Interviewer: The target is CutA1, a divalent ion tolerance protein from Thermodesulfobacteriota.

Target sequence: MDVIIFYVTCGSEAEAQKIAKALLEERLIACANLYPAIKSLYWWEGKIQEDHEVVLIMKTRKDLAPKVTTRVKELHSYECPCILTFSVKEGYEPFIDWIKKETGG

Starting nanobody: QVQLVESGGGMVQPGGSLRLSCAASGFTFSNYSMSWVRRAPGKGPEWVSVIKSNGGSPSYADSVEGRFTISRDNAKNTLYLQMNSLKPEDTALYYCARPNPFNPESLSDYWGQGTQVTVSS

The predicted pose of the binder on its target:
Amino acid sequence: MDVIIFYVTCGSEAEAQKIAKALLEERLIACANLYPAIKSLYWWEGKIQEDHEVVLIMKTRKDLAPKVTTRVKELHSYECPCILTFSVKEGYEPFIDWIKKETGG
Amino acid sequence: QVQLVESGGGMVQPGGSLRLSCAASGFTFSNYSMSWVRRAPGKGPEWVSVIKSNGGSPSYADSVEGRFTISRDNAKNTLYLQMNSLKPEDTALYYCARPNPFNPESLSDYWGQGTQVTVSS
């Protein structure tokens, strides 16, 4: 499968929107979904931290993944941002075709 | 020992400007993001701004966006906050902080002693 999903967490909705819009304008992603309010629990310095964050989901061509990763890192305010990917094993072909079309594939 | 020492606070009239400084020691400053946090009278801490270790991607709370500018000088181990168009609601004790690298808006990291900013007519 030649499309991929990005999972990115951000400190605010404004940051997530800024990243999403920049990547859309650059044709590095076809679309983005924002989950505007999540509770994050994670280990830091031997303690469980609790924060509020935003999840940014992005859909693009698999071969663009290194460039998307680099651009997200450049735009993100975190020193060590969560930037993870999920492979797409199957999908609705017209939607997959649309992703490729909007990202120059 | 991480040490963060803020300076540059004072009293100003609404619309005025101040520049805060934070001298950092006890760690390799250039490897860490740095942030400003403030605490207004009778309120809990509020994240203000963050800047990455290389000076990139500064970010601001909505309440200060467009008025405040965070910067750093890694050669001098110093963090700055330029505050313009100050409002009475900016009155607070301002802290320099070394934030959590996984979420700089988290308030669970090292703090300095703070410098007082008072905006009053």

All structures and effects of sequence changes discussed here come from computational prediction, not measurement.

The first mutant carries K52Q and E105T in the nanobody. What happens?

Designer: Binder K52 hydrogen-bonds to the target backbone at K73 and H76 and lies against S77 and Y78, while binder E105 touches target G11. The mutant ranks lower, so the starting sequence remains the working design. No reliable bound arrangement emerges. Glutamine may lack the reach and charge for lysine's backbone contacts, but either replacement could be responsible.

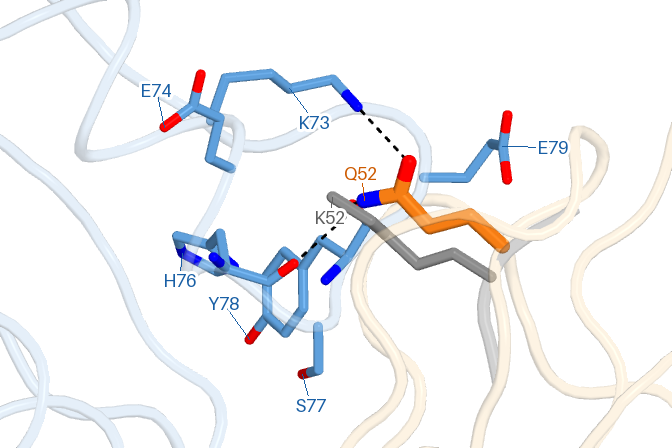
Binder K52Q near target K73, H76, S77 and Y78, with the old side chain gray, the new one orange and target residues blue. Here and below, any dashes link polar atoms that lie close in one sampled model; the description keeps to bonds found in a majority of the models.

Interviewer: What about P101L with S106Q?

Designer: Binder P101 rests against target W44 and E79 and shares a backbone hydrogen bond with C80. Binder S106 only grazes target Y42 and D51. Computed binding is about the same, and neither replacement is kept. Leucine preserves proline's contacts and adds a backbone bond to target E79, while glutamine bonds to target Y42, Q49 and the E50 backbone. Losses elsewhere, including binder N103's bond to target Y78, may offset these gains.

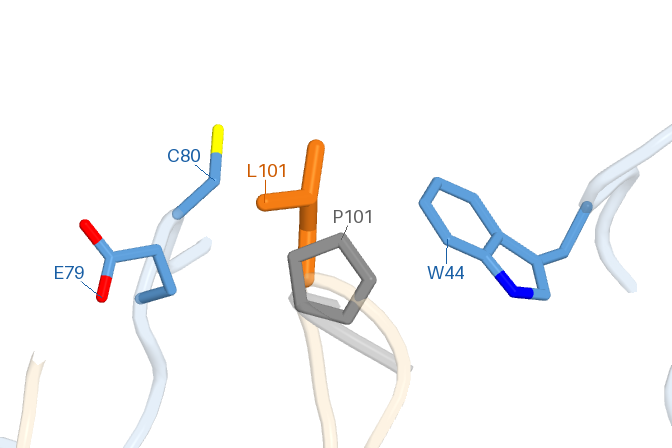
Binder P101L beside target W44, E79 and C80.

Interviewer: And N100Q alone?

Designer: Binder N100, in the CDR3 loop, hydrogen-bonds to target Y42 and sits against both Y42 and W44. The replacement is predicted to impair binding and is dropped. The binder's placement becomes uncertain, so contacts cannot explain why a longer amide does worse here.

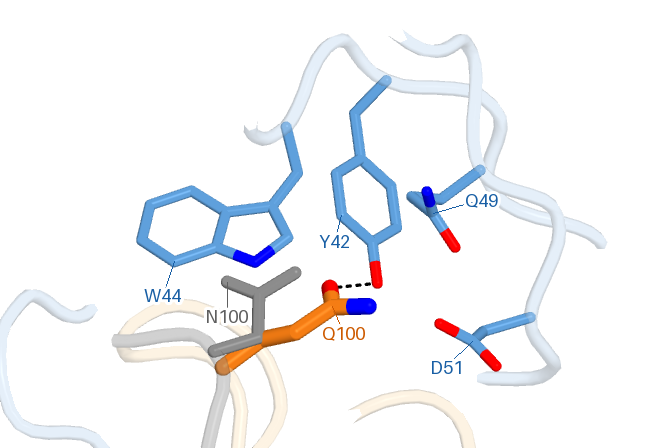
Binder N100Q with target Y42, W44, Q49 and D51.

Interviewer: How do F102Y and S106D fare together?

Designer: Binder F102 nestles against target Y42, W44 and C80, and binder S106 lies at the edge of target Y42 and D51. Computed binding goes down, leaving the working design unchanged. There is no dependable structure to inspect. The added hydroxyl might crowd the aromatic patch, or the aspartate might repel target D51.

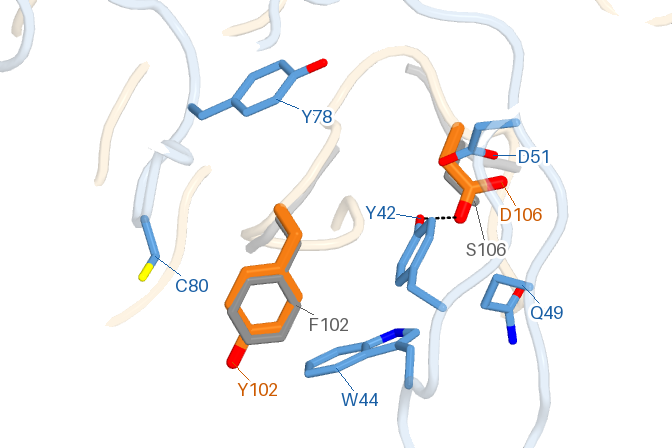
Binder F102Y and S106D among target Y42, W44, D51 and C80.

Interviewer: Suppose N100Q comes with P104A.

Designer: Binder N100 contacts target Y42 and W44, and binder P104 leans on target Y78. This mutant ranks about level with the working design and is not adopted. Both new residues retain those contacts, including the hydrogen bond to target Y42. Since N100Q alone ranks lower, removing the proline may give the loop freedom to accommodate glutamine.

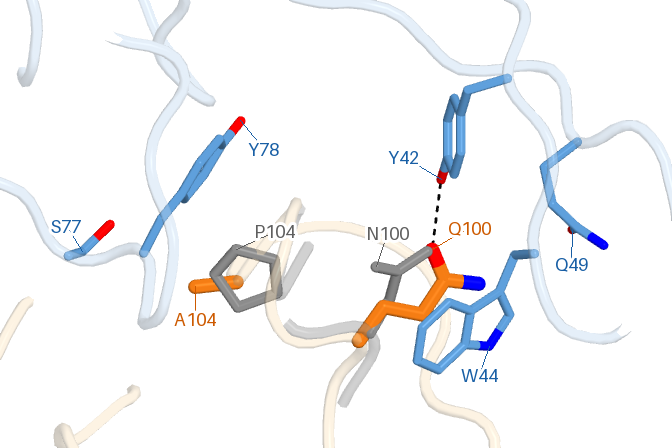
Binder N100Q and P104A near target Y42, W44 and Y78.

Interviewer: What do S33R and S108Y do?

Designer: Both binder serines make hydrogen bonds, S33 in CDR1 to target E79 and S108 in CDR3 to target Q49. The pair ranks lower and is set aside, with no convincing complex predicted. Arginine could in principle pair with the glutamate, but one or both new side chains may be too bulky.

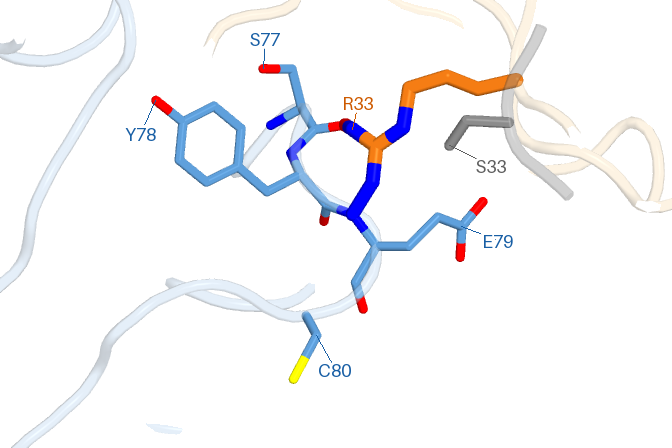
Binder S33R alongside target S77, Y78, E79 and C80.

Interviewer: And N100P with N103H?

Designer: Binder N100 bonds to target Y42, and binder N103 touches and hydrogen-bonds to target D51 and Y78. Replacing both is predicted to impair binding, so the starting sequence stays. The model cannot place this mutant with confidence. Proline removes a hydrogen-bonding side chain and may distort the loop, though its effect cannot be separated from histidine's.

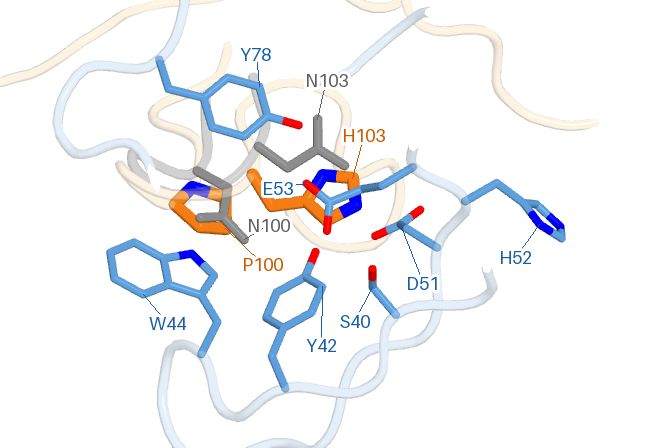
Binder N103H and N100P with target Y42, W44, D51 and Y78.

Interviewer: What happens with N103Y by itself?

Designer: It removes that same asparagine, with its bonds to target D51 and Y78. Computed binding goes up sharply, and this becomes the working design. The tyrosine lies against target Y42 and E53. Elsewhere, binder K52 gains contact with target E79 and binder S57 bonds to the target L75 backbone, while binder N100 loses its bond to target Y42. A broad ring probably covers this surface better than a small amide, whose hydrogen bonds must compete with water.

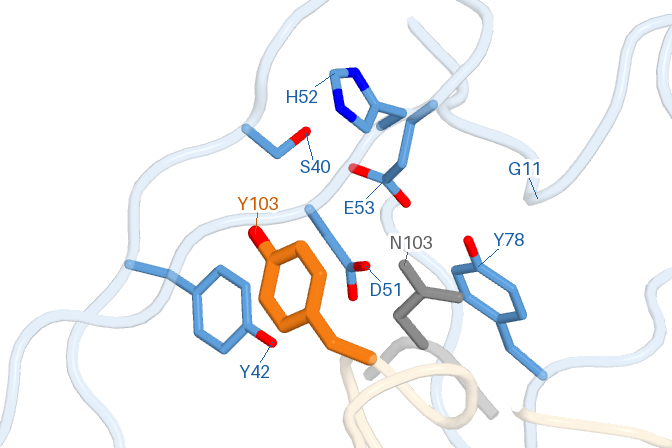
Binder N103Y among target Y42, D51, E53 and Y78.

Interviewer: On that background, what about S33A and E105R?

Designer: Binder S33 bonds to target E79, and binder E105 touches target G11. The mutant ranks higher, and both replacements carry forward. Alanine still contacts target E79, and arginine hydrogen-bonds to the target G11 backbone, although binder S57 loses its bond to target L75. A positive charge may suit a region near acidic target D51, but neither replacement is tested alone.

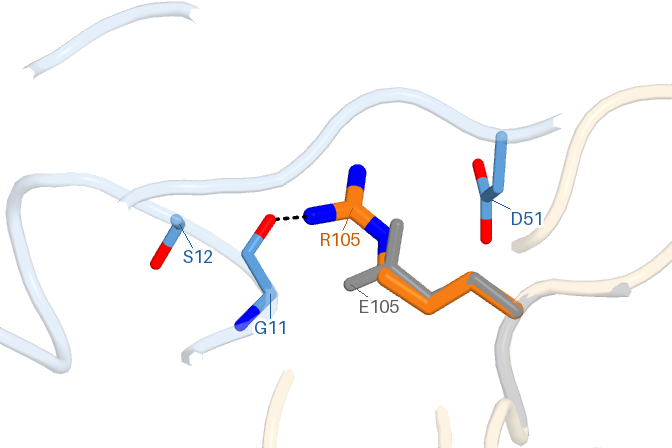
Binder E105R beside target G11, S12 and D51.

Interviewer: How does S59M with Y103T compare?

Designer: Binder S59, in CDR2, just brushes target S77, while binder Y103 covers target Y42 and E53. Computed binding goes down steeply, and the pair is discarded. Methionine reaches target E15 and S77. Threonine hydrogen-bonds to target Y42 but no longer touches E53, so the missing ring is a plausible cause.

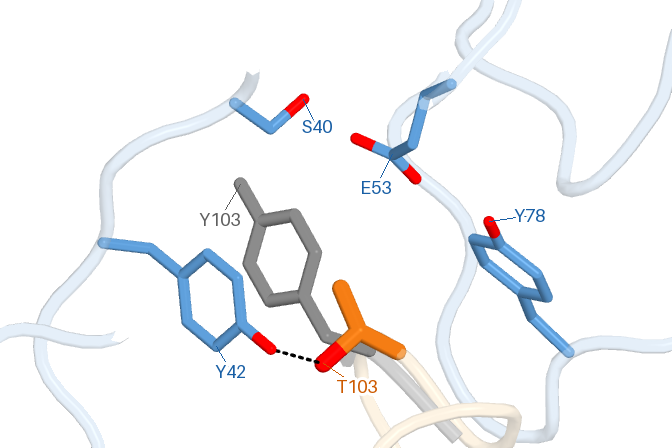
Binder Y103T with target S40, Y42, E53 and Y78.

Interviewer: And Y103I?

Designer: Here the only change is to the binder ring resting on target Y42 and E53. It is predicted to impair binding, so tyrosine stays. Isoleucine touches target Y42, D51 and E53, and the binder S106 backbone gains a bond to target D51. Those contacts do not explain the decline, though a flat ring may fit more closely than a branched chain.

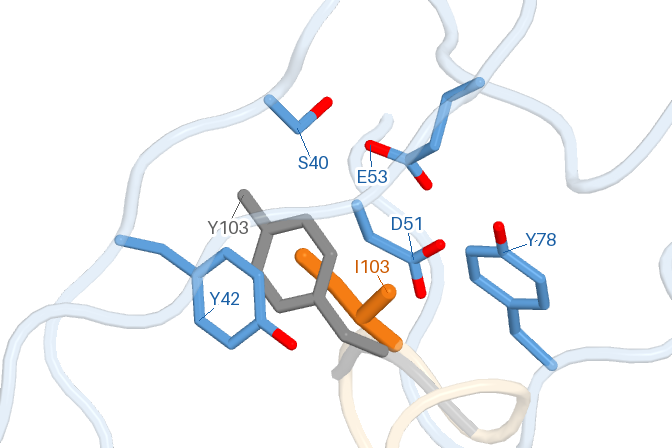
Binder Y103I near target Y42, D51 and E53.

Interviewer: What if N100Q is paired with P104R?

Designer: Binder N100 now rests on target W44, and binder P104 on target Y78. This mutant ranks far lower and is not kept. Both contacts survive, but the new arginine also bonds to the target G11 backbone, and binder R105 loses its hold there. The neighbouring arginines may compete for one site. Binder K52 also loses contact with target E79.

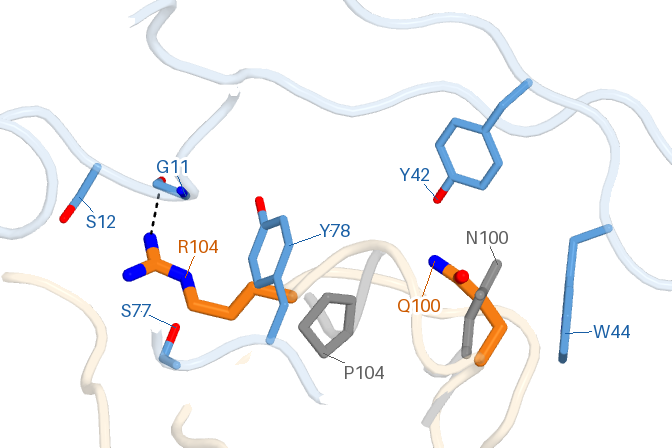
Binder P104R and N100Q with target G11, W44 and Y78.

Interviewer: What does S59E do?

Designer: The binder serine has only a glancing contact with target S77. With glutamate, computed binding goes down, so the working design stands. The new side chain touches target S77 and forms a salt bridge with K18, but also approaches target E15. Repulsion between the acids may outweigh the salt bridge.

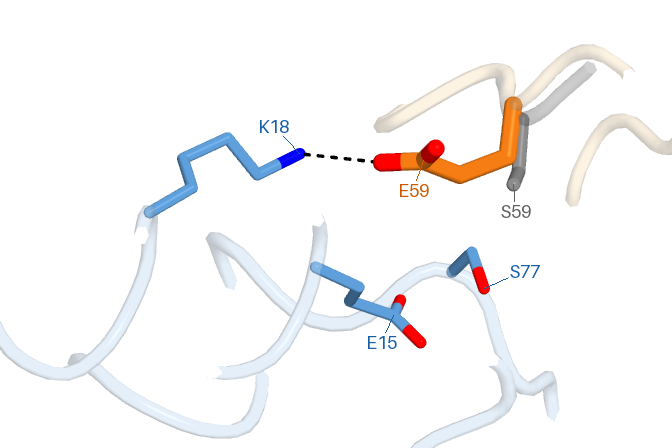
Binder S59E beside target E15, K18 and S77.

Interviewer: How about N100R and P101Y?

Designer: Both original residues touch target W44, and binder P101 also meets target E79 and bonds to the C80 backbone. The combination ranks lower and is dropped. Arginine gains hydrogen bonds to target Y42 and Q49, but the backbone bond to C80 disappears, and binder positions 101 and 102 both lose target W44. The larger residues probably unseat this part of the loop.

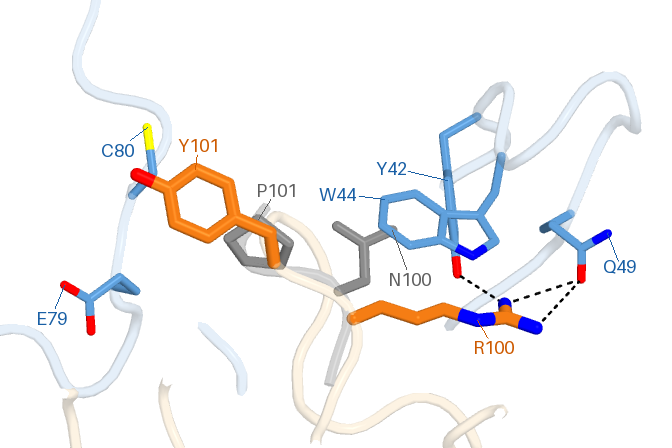
Binder P101Y and N100R among target Y42, W44, Q49, E79 and C80.

Interviewer: And S59T with Y103R?

Designer: Binder S59 skims target S77, and binder Y103 lies over target Y42 and E53. These replacements are predicted to impair binding greatly, and neither is retained. Threonine settles against target S77, while arginine keeps tyrosine's partners and forms a salt bridge with target E53. Binder K52 loses contact with target E79. Together with the other mutants at 103, this suggests that charge pairing cannot substitute for tyrosine's shape.

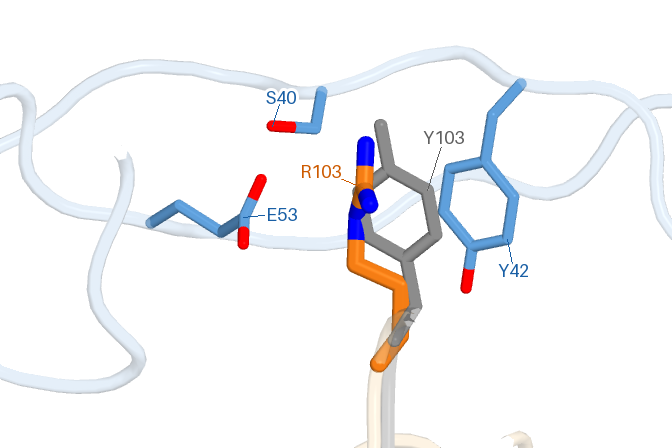
Binder Y103R with target S40, Y42 and E53.

Interviewer: What comes of R105T and D109E?

Designer: Binder R105 touches target G11 and bonds to its backbone, while binder D109 sits near the similarly charged target E45. The mutant ranks much lower, so the working design is unchanged. Threonine bonds to target D51 but loses G11, and the new glutamate remains near target E45. Losing arginine's reach and charge is a likely contributor.

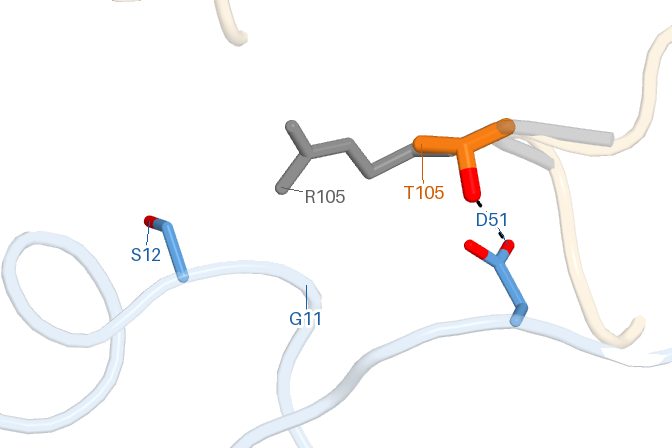
Binder R105T near target G11, S12 and D51.

Interviewer: What about S59M with S106T?

Designer: Both binder serines make marginal contacts, S59 with target S77 and S106 with target Y42 and D51. Computed binding goes up, and both replacements join the working design. Methionine lies across target G11, S77 and Y78. Threonine hydrogen-bonds to target Y42 and touches Q49, while binder K52, S57 and R105 also gain contacts. The pair may fill loosely occupied space, though their shares are unknown. This also points toward Y103T as the problem in the earlier S59M mutant.

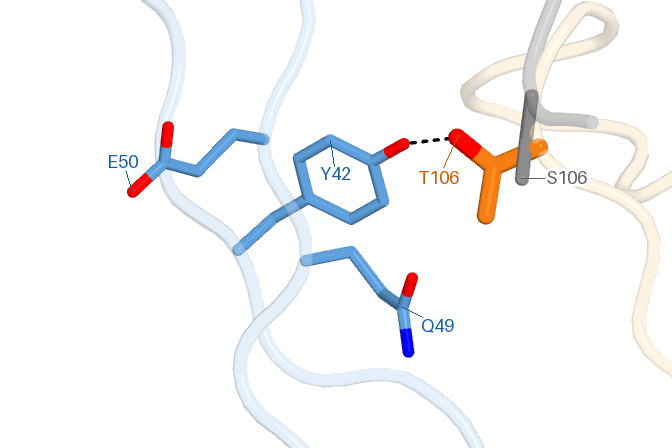
Binder S106T beside target Y42, Q49 and E50.

Interviewer: And V50T with K52Y?

Designer: Binder V50 hardly reaches target S77. Binder K52 now bonds to the target backbone at K73, E74 and H76 and runs along H76 through E79. The mutant ranks far lower and is discarded, with no trustworthy bound structure. Tyrosine probably cannot mimic an ammonium group donating hydrogen bonds to several carbonyls, although V50T may contribute.

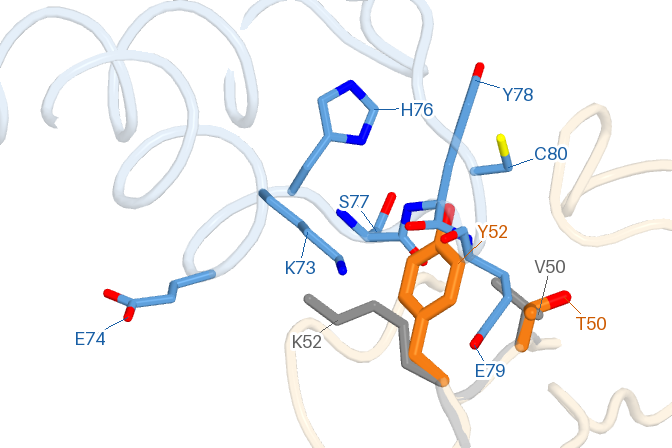
Binder K52Y and V50T, laid onto the earlier design's pose, near target K73, E74, H76 and S77.

Interviewer: Which design is best overall?

Designer: The one carrying S33A, S59M, N103Y, E105R and S106T. It ranks far higher than the start, and its interface is confidently predicted.

Final sequence: QVQLVESGGGMVQPGGSLRLSCAASGFTFSNYAMSWVRRAPGKGPEWVSVIKSNGGSPMYADSVEGRFTISRDNAKNTLYLQMNSLKPEDTALYYCARPNPFYPRTLSDYWGQGTQVTVSS

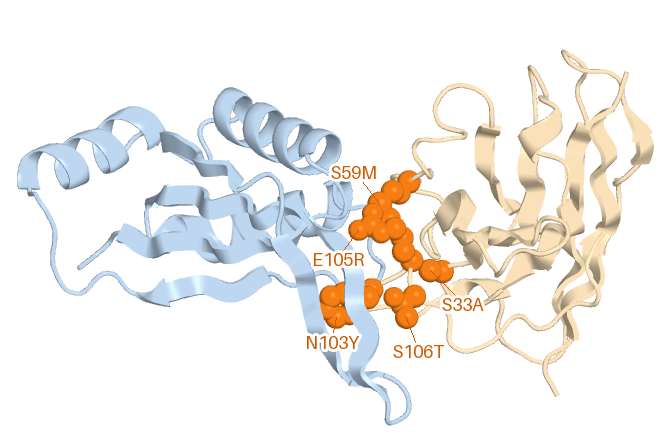
The whole final complex, with the target pale blue, the binder pale orange and side chains that differ from the start as orange spheres.

Interviewer: What does this target want from a binder?

Designer: Most clearly, the predictions favor tyrosine at binder position 103, against target Y42 and E53. Nearby, they favor keeping binder N100 and F102 on target W44, binder P104 on target Y78, and the backbone bond from binder position 101 to target C80. In CDR2, the favored design retains the long, positive K52 against the target backbone, with small polar S53 and S57 bonding to target E79 and the backbone of E74 and L75, respectively.

The support for the other preferences comes from paired replacements. It points to a small residue at binder position 33, a flexible nonpolar methionine at 59, and threonine at 106 beside target Y42. It also favors arginine at binder position 105, which in the final model bonds to the target backbone at G11 and H52 and forms a salt bridge with D51.

The predictions disfavor glutamate at binder position 59 near target E15, and combinations that replace binder K52, put bulky residues at both 100 and 101, or add an arginine at 104 beside R105. Across these mutants, a new hydrogen bond or salt bridge does not ensure better computed binding, especially when it comes at the expense of existing packing or backbone contacts.